Designing an antibody Fv against a Trichinella Pol polyprotein

The target is the retrovirus-related Pol polyprotein from transposon TNT 1-94, from Trichinella.

Target sequence, possibly a single domain: MDFKLQVDKLESASNWSRWKRQIQLVLRHHAVLEVATGKKVAPMAPPAGSNAENLKKHEEALKAFEKEDTLAQLILVSSMNDANVELTATSKSSAEIWQKLTAMSY

Starting Fv, numbered sequentially along each chain: VH: QVQLVQSGAEVKKPGASVKVSCKAFGYTFTDHNLHWVRQAPGQGLEWVGWIDPEDGDTRYAQKFQGRVTMTRDTSISTAYMELSRLRSDDTAVYYCARGVGRWLPILLSWGQGTMVTVSS VL: DIQMTQSPSSVSASVGDRVTIACQASQYIYIALNWYQQRPGKAPQLLIYAASILASGVPSRFSGSGSGTDFTLTINSLQPEDFATYYCQQVLGGPLTFGGGTKLEIK

A model of the two together, with the target as the first chain:
């Protein structure tokens, strides 16, 4: 099953609104829209002294979040021109990429 | 102009440790994760782990957990990989590679490699 | 761990040929796949990221396709400098495992 982005790359403010609408559909299709927009955040570390079961649950939740965030980042980066990739290169998460693109487009 | 320069070849006996260095040039060292990948002679590539030079956070492949330690010295833009309790099957070229963007494992820039030979 | 299986392990072809290299993941990895070229005696170099996006400076005769578990690297007009070993790598998570490699020999 071959999934391809059918979205023109983000160039500038001139195609921001169309790009945003289309990329949100792709992110939603992959169930990573809330991660990309920052509405879903990394799970909080458990309290000090937490038992082994709770530490393992946290590790699993964090790994799941990191996979979602990696996918969101790849979707965003693959839909941007080289200039926008460079401007967001220091971002630590898809939500940071999203925030930078949003700020630059308004 | 991004360049990663690694330390020279090492010959070690089984049970010893080795520490390989990777000095970064041409970019802000703390802005990008640094990965270590090894390649046994005539074999394929094997991911060892990564380090975030900003805070020293690391991730290791499970097979190296407990034997590998990745560190860095931000004052000289240098990362290190130390592998302990060496075995003959640890004989490989060890590469460092810079990721593109933080946390995104796209290995754009690679060091020249460091040959580590483990023999009795 | 996510296992990556490449095929074929080696291929011999002539200049101008179209060559296709396959990579299969043991788990669904979406588009989280990179391709690398390694010339003899050299470090690997990035060719393609996110399954299909050419890295800067990579010739357009290279292309990548696929998503999920099945991925393909294609060289449409093989050149002498394409003699190398090619590796896929899954980058979704866990140990970021590589495929076993495909050695391309030019006749």
């Amino acid at each position: 099953m071959d999934f391809k982005l059918q979205v023109d790359k983000l160039e500038s403010a001139s195609n921001w609104s169309r790009w945003k609408r289309q990329i949100q559909l792709v992110l939603r299709h992959h169930a990573v829209l809330e991660v990309a927009t920052g509405k879903k955040v990394a799970p909080m570390a458990p309290p000090a002294g937490s038992n082994a079961e709770n530490l393992k649950k946290h590790e699993e939740a964090l790994k799941a979040f990191e996979k979602e965030d990696t996918l969101a980042q790849l979707i965003l980066v693959s839909s941007m021109n080289d200039a926008n990739v460079e401007l967001t290169a220091t971002s630590k998460s898809s939500a940071e990429i999203w925030q930078k693109l949003t700020a630059m487009s308004y | 102009q991004v360049q990663l320069v690694q330390s020279g070849a090492e010959v070690k006996k089984p049970g010893a440790s080795v520490k390989v260095s990777c000095k970064a040039f041409g970019y802000t060292f703390t802005d990008h994760n640094l990965h270590w990948v090894r390649q046994a002679p005539g074999q394929g590539l094997e991911w060892v782990g990564w380090i975030d030079p900003e805070d020293g956070d690391t991730r290791y492949a499970q097979k190296f957990q407990g034997r590998v330690t990745m560190t860095r010295d931000t004052s000289i833009s240098t990362a290190y990989m130390e592998l302990s309790r060496l075995r003959s099957d640890d004989t490989a070229v060890y590469y460092c590679a810079r990721g593109v963007g933080r946390w995104l494992p796209i290995l754009l820039s690679w060091g020249q490699g460091t040959m580590v030979t483990v023999s009795s | 761990d996510i296992q990556m299986t490449q095929s074929p392990s080696s291929v011999s072809a002539s200049v101008g040929d179209r060559v296709t290299i396959a990579c299969q993941a043991s788990q669904y990895i979406y588009i989280a796949l990179n391709w690398y070229q390694q010339r003899p005696g050299k470090a690997p170099q990035l060719l393609i990221y996110a399954a299909s996006i050419l890295a800067s400076g990579v010739p357009s005769r290279f292309s990548g396709s696929g998503s999920g578990t099945d991925f393909t690297l294609t060289i449409n007009s093989l050149q002498p400098e394409d003699f190398a070993t090619y590796y896929c790598q899954q980058v979704l998570g866990g140990p970021l495992t590589f495929g076993g490699g495909t050695k391309l020999e030019i006749k």

All structures and binding outcomes here are computed predictions, not measurements.

The first trial combines VH Glu54Ala and Leu104Phe with VL Ile53Leu and Leu92Asp. In the starting design, our initial baseline, VH Glu54 forms a salt bridge with target Lys92, and VH Leu104 rests against target Gln73 and Leu74. VL Ile53 and Leu92 touch target Ser78 and Lys67, respectively. Given these mutations, the model expects greatly diminished binding. It finds no reliable placement for the Fv, so the contacts cannot tell us why.

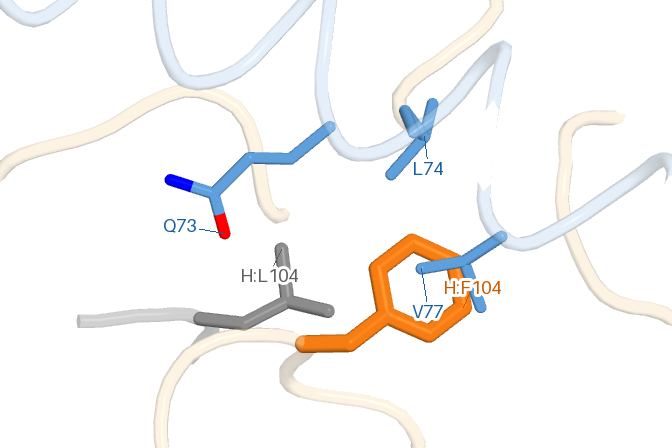
VH Leu104Phe, with the old side chain in gray, the new one in orange, and target Gln73, Leu74 and Val77 in blue. In every panel, a dashed line is a polar contact in that particular model; the discussion ignores those that don't recur across predictions.

Trial 2 pairs VH Val100Leu with VL Gly93Asp. The valine has no steady target contact, and the glycine only grazes target Lys67. If you make both mutations, predicted binding goes up sharply, and the pair joins the baseline. The leucine reaches target Val85, while the aspartate forms a salt bridge with target Lys63 and lies against Lys67. Either the hydrophobic contact or the charge pairing could outweigh the accompanying loss of the VH Glu54 salt bridge.

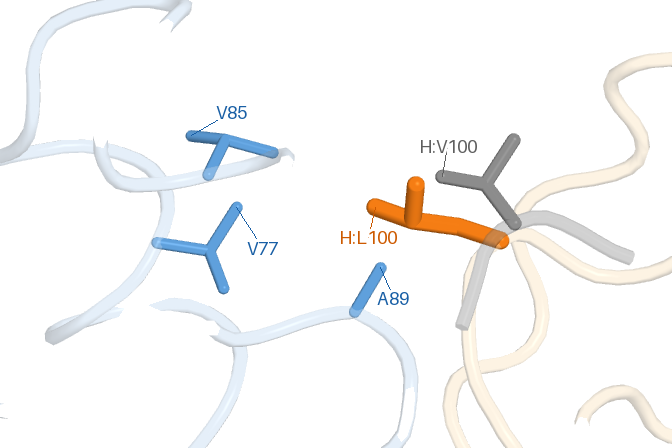
VH Val100Leu beside target Val77, Val85 and Ala89.

In trial 3, VH His32Phe replaces a histidine with no consistent partner on the target. On this prediction, it makes binding stronger, and it is kept. The phenylalanine sits against target Ala89 and Thr90, VH Arg102 gains a backbone-to-backbone hydrogen bond with that alanine, and the VH Glu54 salt bridge returns. The nonpolar ring may help seat the neighboring loops.

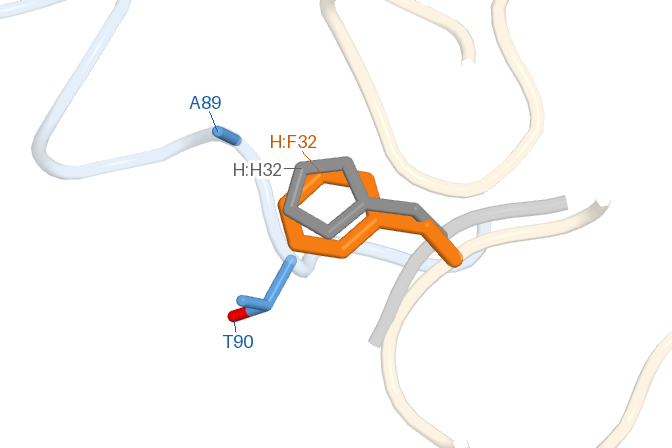
VH His32Phe beside target Ala89 and Thr90.

Trial 4 makes VL Ala50Arg, where the alanine brushes target Leu74 and Ser78. The model expects much poorer binding, so alanine stays. The arginine reaches target Val77 and new contacts form elsewhere, but VH Phe32 and Leu100 both lose their partners. A long, charged side chain on this largely hydrophobic patch probably shifts the whole Fv.

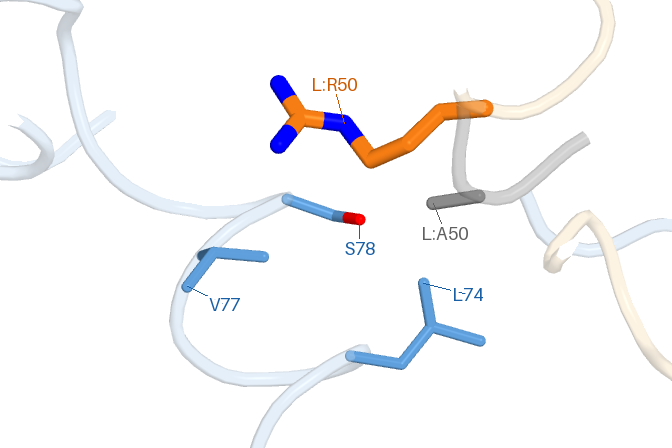
VL Ala50Arg with target Leu74, Val77 and Ser78.

Trial 5 combines VH Phe32Leu, Arg59Lys and Ile106Tyr with VL Tyr49Trp. On the target, the phenylalanine covers Ala89 and Thr90, the arginine pairs with Glu66, the isoleucine touches Leu74 and the tyrosine meets Val77. Predicted binding goes down steeply, and the set is dropped. The lysine keeps the salt bridge and both new aromatics keep their partners, but VH Leu32 hardly reaches the target, and VL Ile31 loses target Leu74. Lost ring contact and crowding may both contribute.

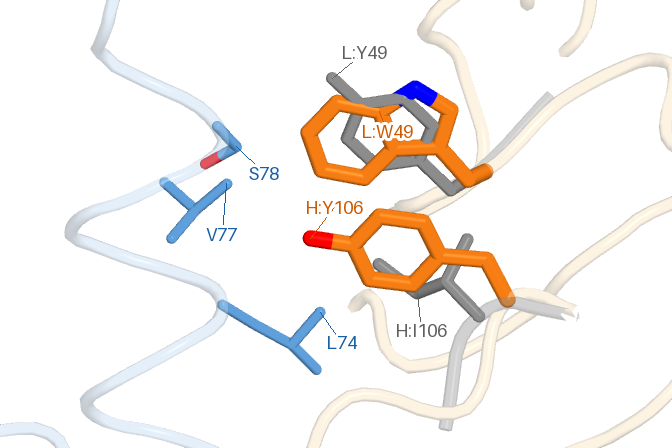
VL Tyr49Trp and VH Ile106Tyr with target Leu74, Val77 and Ser78.

Trial 6, VH Leu100Phe, changes the residue touching target Val85. On this prediction, binding is weaker, so leucine remains. The ring reaches target Val77, Val85 and Ala89, but VH Arg102 loses its backbone hydrogen bond and its contacts with target Thr90 and Ser91. The extra bulk seems to displace a useful neighbor.

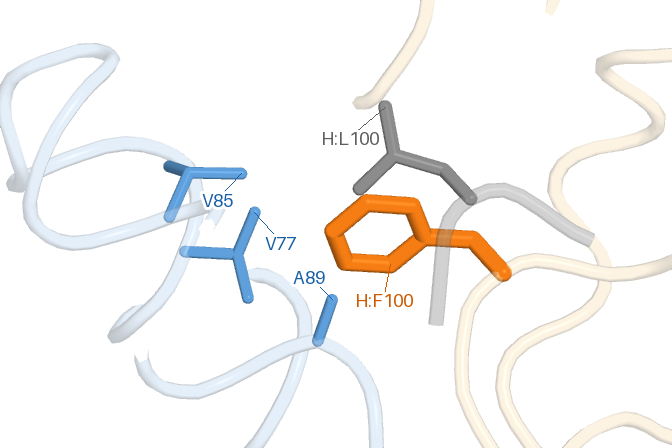
VH Leu100Phe with target Val77, Val85 and Ala89.

Trial 7 is VH Leu104His, at a CDR-H3 leucine lying across target Gln73, Leu74 and Val77. Given this mutation, the model expects diminished binding, and the baseline stands. Of those partners, histidine keeps only Val77, and VL Ile31 also loses target Leu74. A polar ring likely suits this patch less well than leucine does.

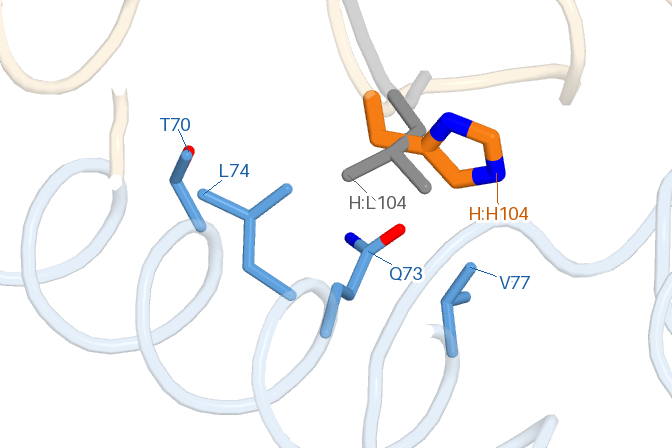
VH Leu104His with target Thr70, Gln73, Leu74 and Val77.

In trial 8, VH Gly101Ile adds a side chain where glycine skims target Ala89. Predicted binding stays roughly put, and glycine is retained. The isoleucine meets target Val77 and Ala89, but VH Leu104 and Ile106 each lose a hydrophobic partner, and VL Asp93 loses its salt bridge. The gains and losses appear to cancel.

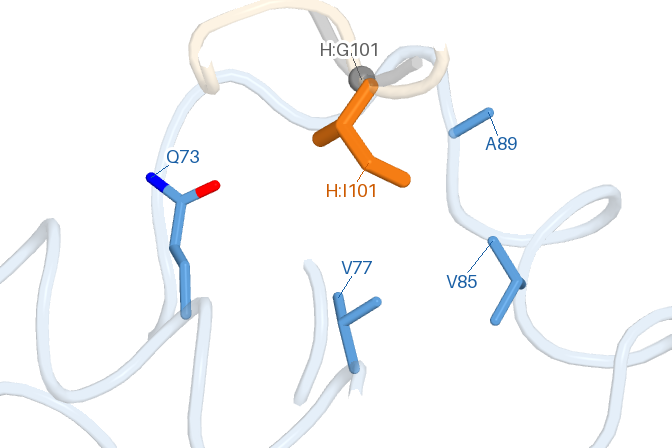
VH Gly101Ile with target Gln73, Val77, Val85 and Ala89.

Trial 9 combines VH Trp103Val and Leu104His with VL Ala32Leu and Ser52Arg. The tryptophan leans on target Lys92 and the leucine covers the patch around target Leu74, while the alanine and serine lightly touch target Leu74 and Lys4. Binding is predicted to be far weaker, and nothing is kept. No dependable complex emerges to explain it, though the histidine is already unfavorable alone.

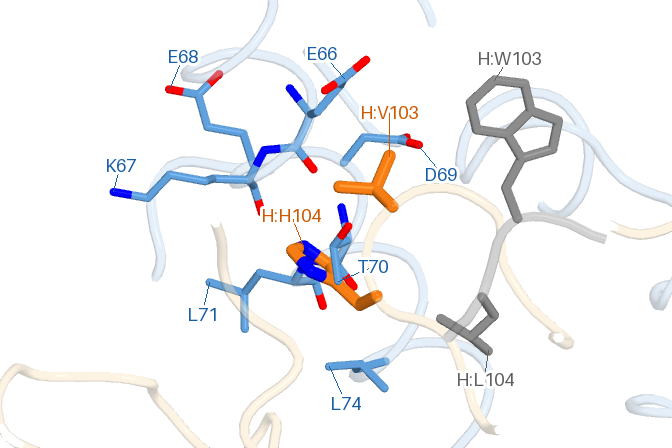
VH Leu104His and Trp103Val overlaid on the baseline pose, near target Glu66, Lys67, Thr70 and Leu74.

Trial 10 makes VH Gly101Leu, Arg102Glu and Leu104His, plus VL Ile31Lys. The original VH residues respectively graze target Ala89, follow Ala89 through Lys92, and cover the Leu74 patch. VL Ile31 touches target Phe3, Leu74 and Ile75. The model expects severely diminished binding, leaving the baseline unchanged. The pose is too uncertain to read, but putting polar groups at two hydrophobic contacts is a plausible cost.

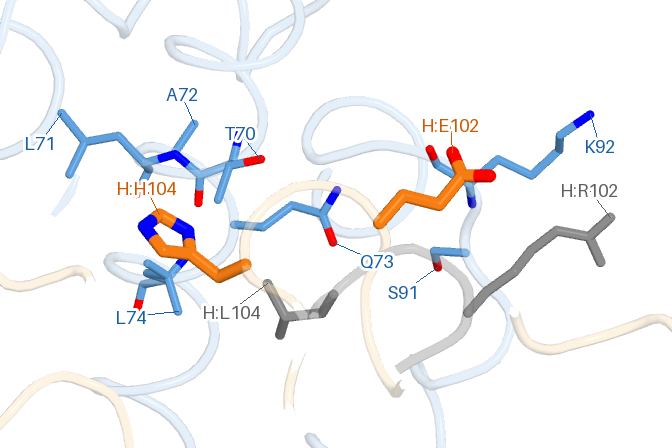
VH Leu104His and Arg102Glu overlaid on the baseline pose, near target Gln73, Leu74, Ser91 and Lys92.

Trial 11, VL Ile53Trp, enlarges a CDR-L2 residue touching target Lys4 and Ser78. If you make it, predicted binding goes down, so it is set aside. Tryptophan contacts target Leu5, Lys9 and Ser78, hydrogen bonding to the serine. However, VL Ile31 loses target Leu74 and VL Tyr49 moves from target Val77 to Ser78, suggesting that the new contacts are worth less than those displaced.

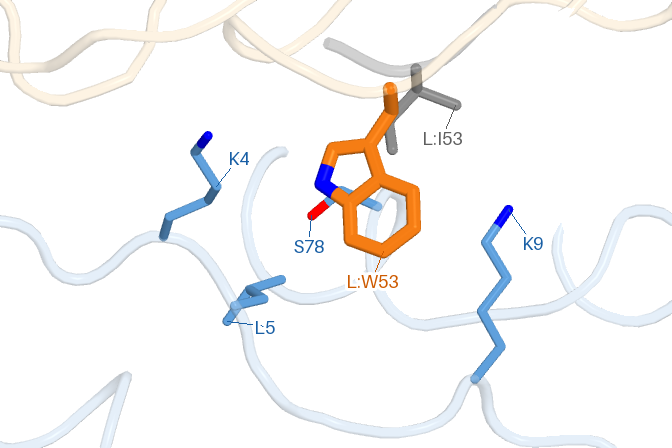
VL Ile53Trp with target Lys4, Leu5, Lys9 and Ser78.

Trial 12 is VL Tyr30Glu, at a CDR-L1 ring resting on target His30 and Leu71. On this prediction, binding is little different, and the baseline holds. Glutamate still touches target Leu71 and hydrogen bonds to His30, perhaps making up for the missing ring.

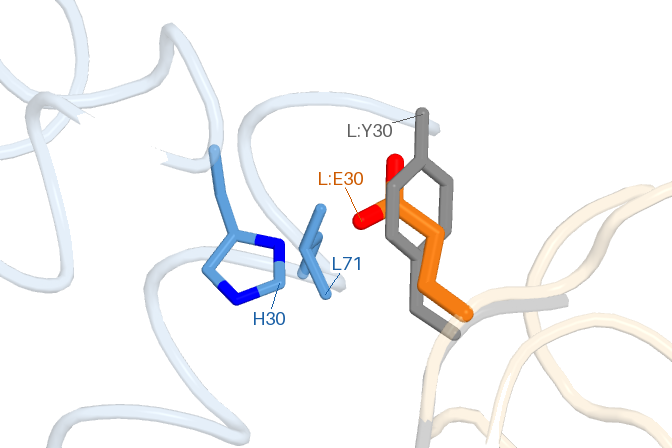
VL Tyr30Glu with target His30 and Leu71.

Trial 13 pairs VH Gly101Trp with VL Ser52Asp, at residues that scarcely reach target Ala89 and Lys4, respectively. The model expects essentially unaltered binding, and neither is adopted. Tryptophan spans target Val77, Val85, Thr88 and Ala89, and aspartate forms a salt bridge with target Lys4. Yet VH Leu100, VH Ile106 and VL Tyr49 lose hydrophobic contacts, so filling VH position 101 again looks like an even trade.

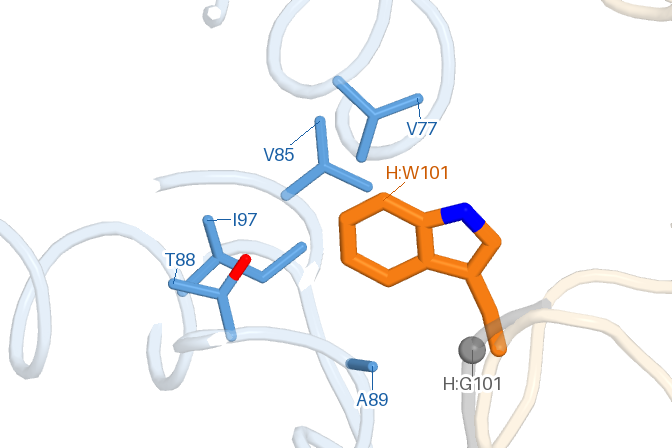
VH Gly101Trp with target Val77, Val85, Thr88 and Ala89.

Trial 14 combines VH Asp31Asn, Arg59Pro and Arg102Gln with VL Asp93Lys. VH Asp31 touches target Thr90, VH Arg102 runs along the same target loop, and VH Arg59 and VL Asp93 form salt bridges with target Glu66 and Lys63. Predicted binding falls sharply, and all four are discarded. There is no trustworthy pose to inspect, but removing two salt bridges and placing a lysine near target lysines could be responsible.

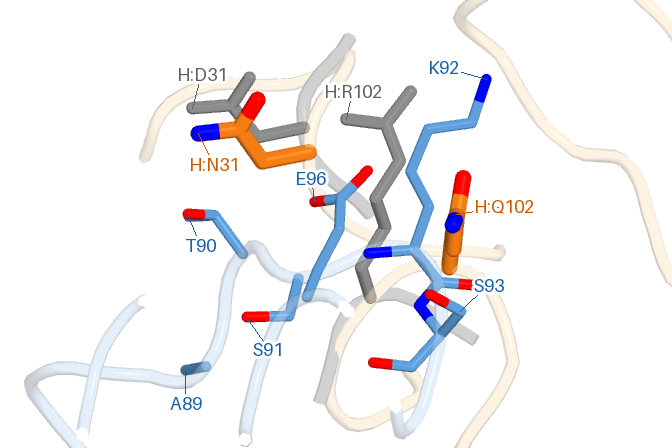
VH Arg102Gln and Asp31Asn overlaid on the baseline pose, near target Ala89, Thr90, Ser91 and Lys92.

Trial 15, VL Tyr30Leu, returns to the ring on target His30 and Leu71. Binding is predicted to be about the same, so the mutation is not kept. Leucine holds both contacts and adds target Phe3. The position apparently has no special need for an aromatic ring.

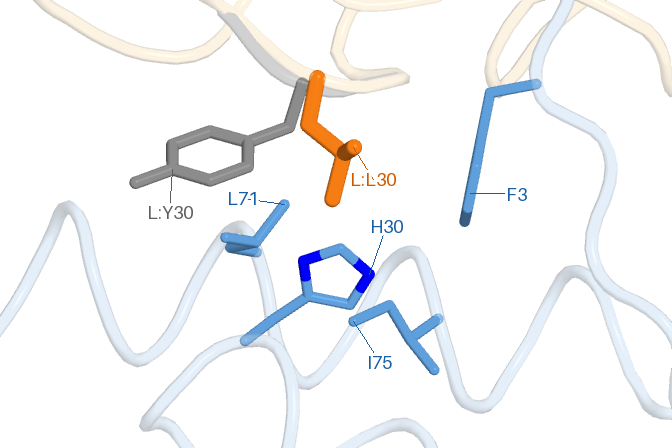
VL Tyr30Leu with target Phe3, His30, Leu71 and Ile75.

In trial 16, VL Gly94Tyr replaces a glycine whose backbone hydrogen bonds to target Lys63. The model expects largely unaltered binding, and glycine stays. The bond disappears and the tyrosine only brushes target Glu66, which suggests that this position contributes little.

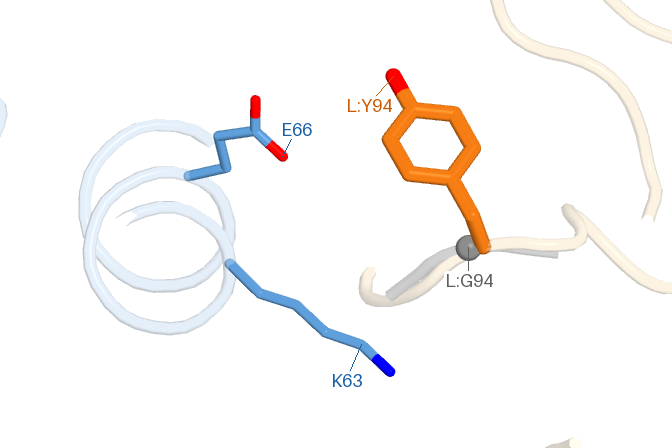
VL Gly94Tyr with target Lys63 and Glu66.

Trial 17 combines VH Asp31Gly and Trp103Asn with VL Tyr30Asp and Ile53Thr. On the target, the aspartate touches Thr90, the tryptophan Lys92, the tyrosine His30 and Leu71, and the isoleucine Lys4 and Ser78. If you make all four, predicted binding goes up, and they join the baseline.

VH Asn103 hydrogen bonds to target Gln73 and the backbone of Lys92, and VL Asp30 keeps both partners while adding a hydrogen bond to target His30. VL Thr53 retains target Ser78, VH Gly31 all but leaves target Thr90, and VL Asp93 now pairs with target Lys67 instead of Lys63. The new hydrogen bonds may explain the gain, but no single mutation can take the credit.

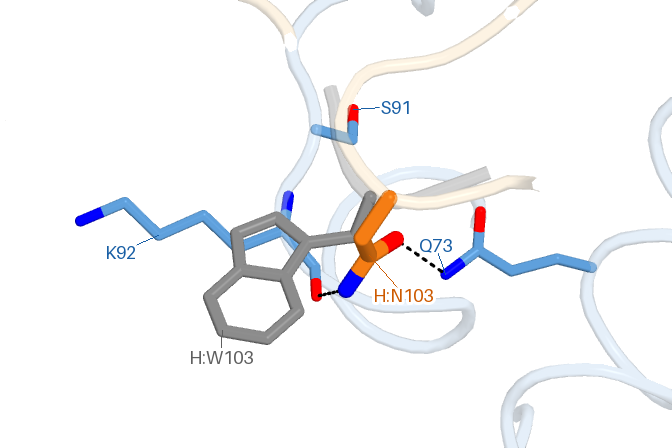
VH Trp103Asn with target Gln73, Ser91 and Lys92.

This design is the best overall, with a confidently modelled interface and far better predicted binding than the start. It carries VH Asp31Gly, His32Phe, Val100Leu and Trp103Asn, and VL Tyr30Asp, Ile53Thr and Gly93Asp.

Final Fv: VH: QVQLVQSGAEVKKPGASVKVSCKAFGYTFTGFNLHWVRQAPGQGLEWVGWIDPEDGDTRYAQKFQGRVTMTRDTSISTAYMELSRLRSDDTAVYYCARGLGRNLPILLSWGQGTMVTVSS VL: DIQMTQSPSSVSASVGDRVTIACQASQYIDIALNWYQQRPGKAPQLLIYAASTLASGVPSRFSGSGSGTDFTLTINSLQPEDFATYYCQQVLDGPLTFGGGTKLEIK

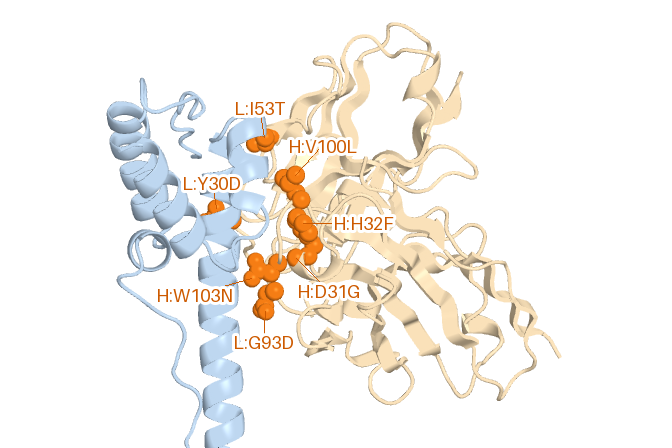
The whole final complex, with the target in pale blue, the binder in pale orange and the changed side chains as orange spheres.

For this target, the predictions favor well-sized hydrophobic side chains: phenylalanine at VH 32 against target Ala89 and Thr90, leucine at VH 100 against target Val85, and leucine at VH 104 across target Leu74 and Val77, supported by VH Ile106 and a small residue at VL 50.

Around them, the favored design matches charges, setting VH Glu54, VH Arg59 and VL Asp93 against target Lys92, Glu66 and Lys67, and keeps the backbone of VH Arg102 bonded to target Ala89. Short polar side chains at VH 103 and the tolerant VL 30 supply hydrogen bonds, though their benefit appears only in combination.

The predictions argue against arginine at VL 50, histidine at VH 104, and large aromatics at VH 100 or VL 53, and they show no net gain from filling VH 101. Added bulk is favored where it reaches the target without pushing its neighbors off their own contacts.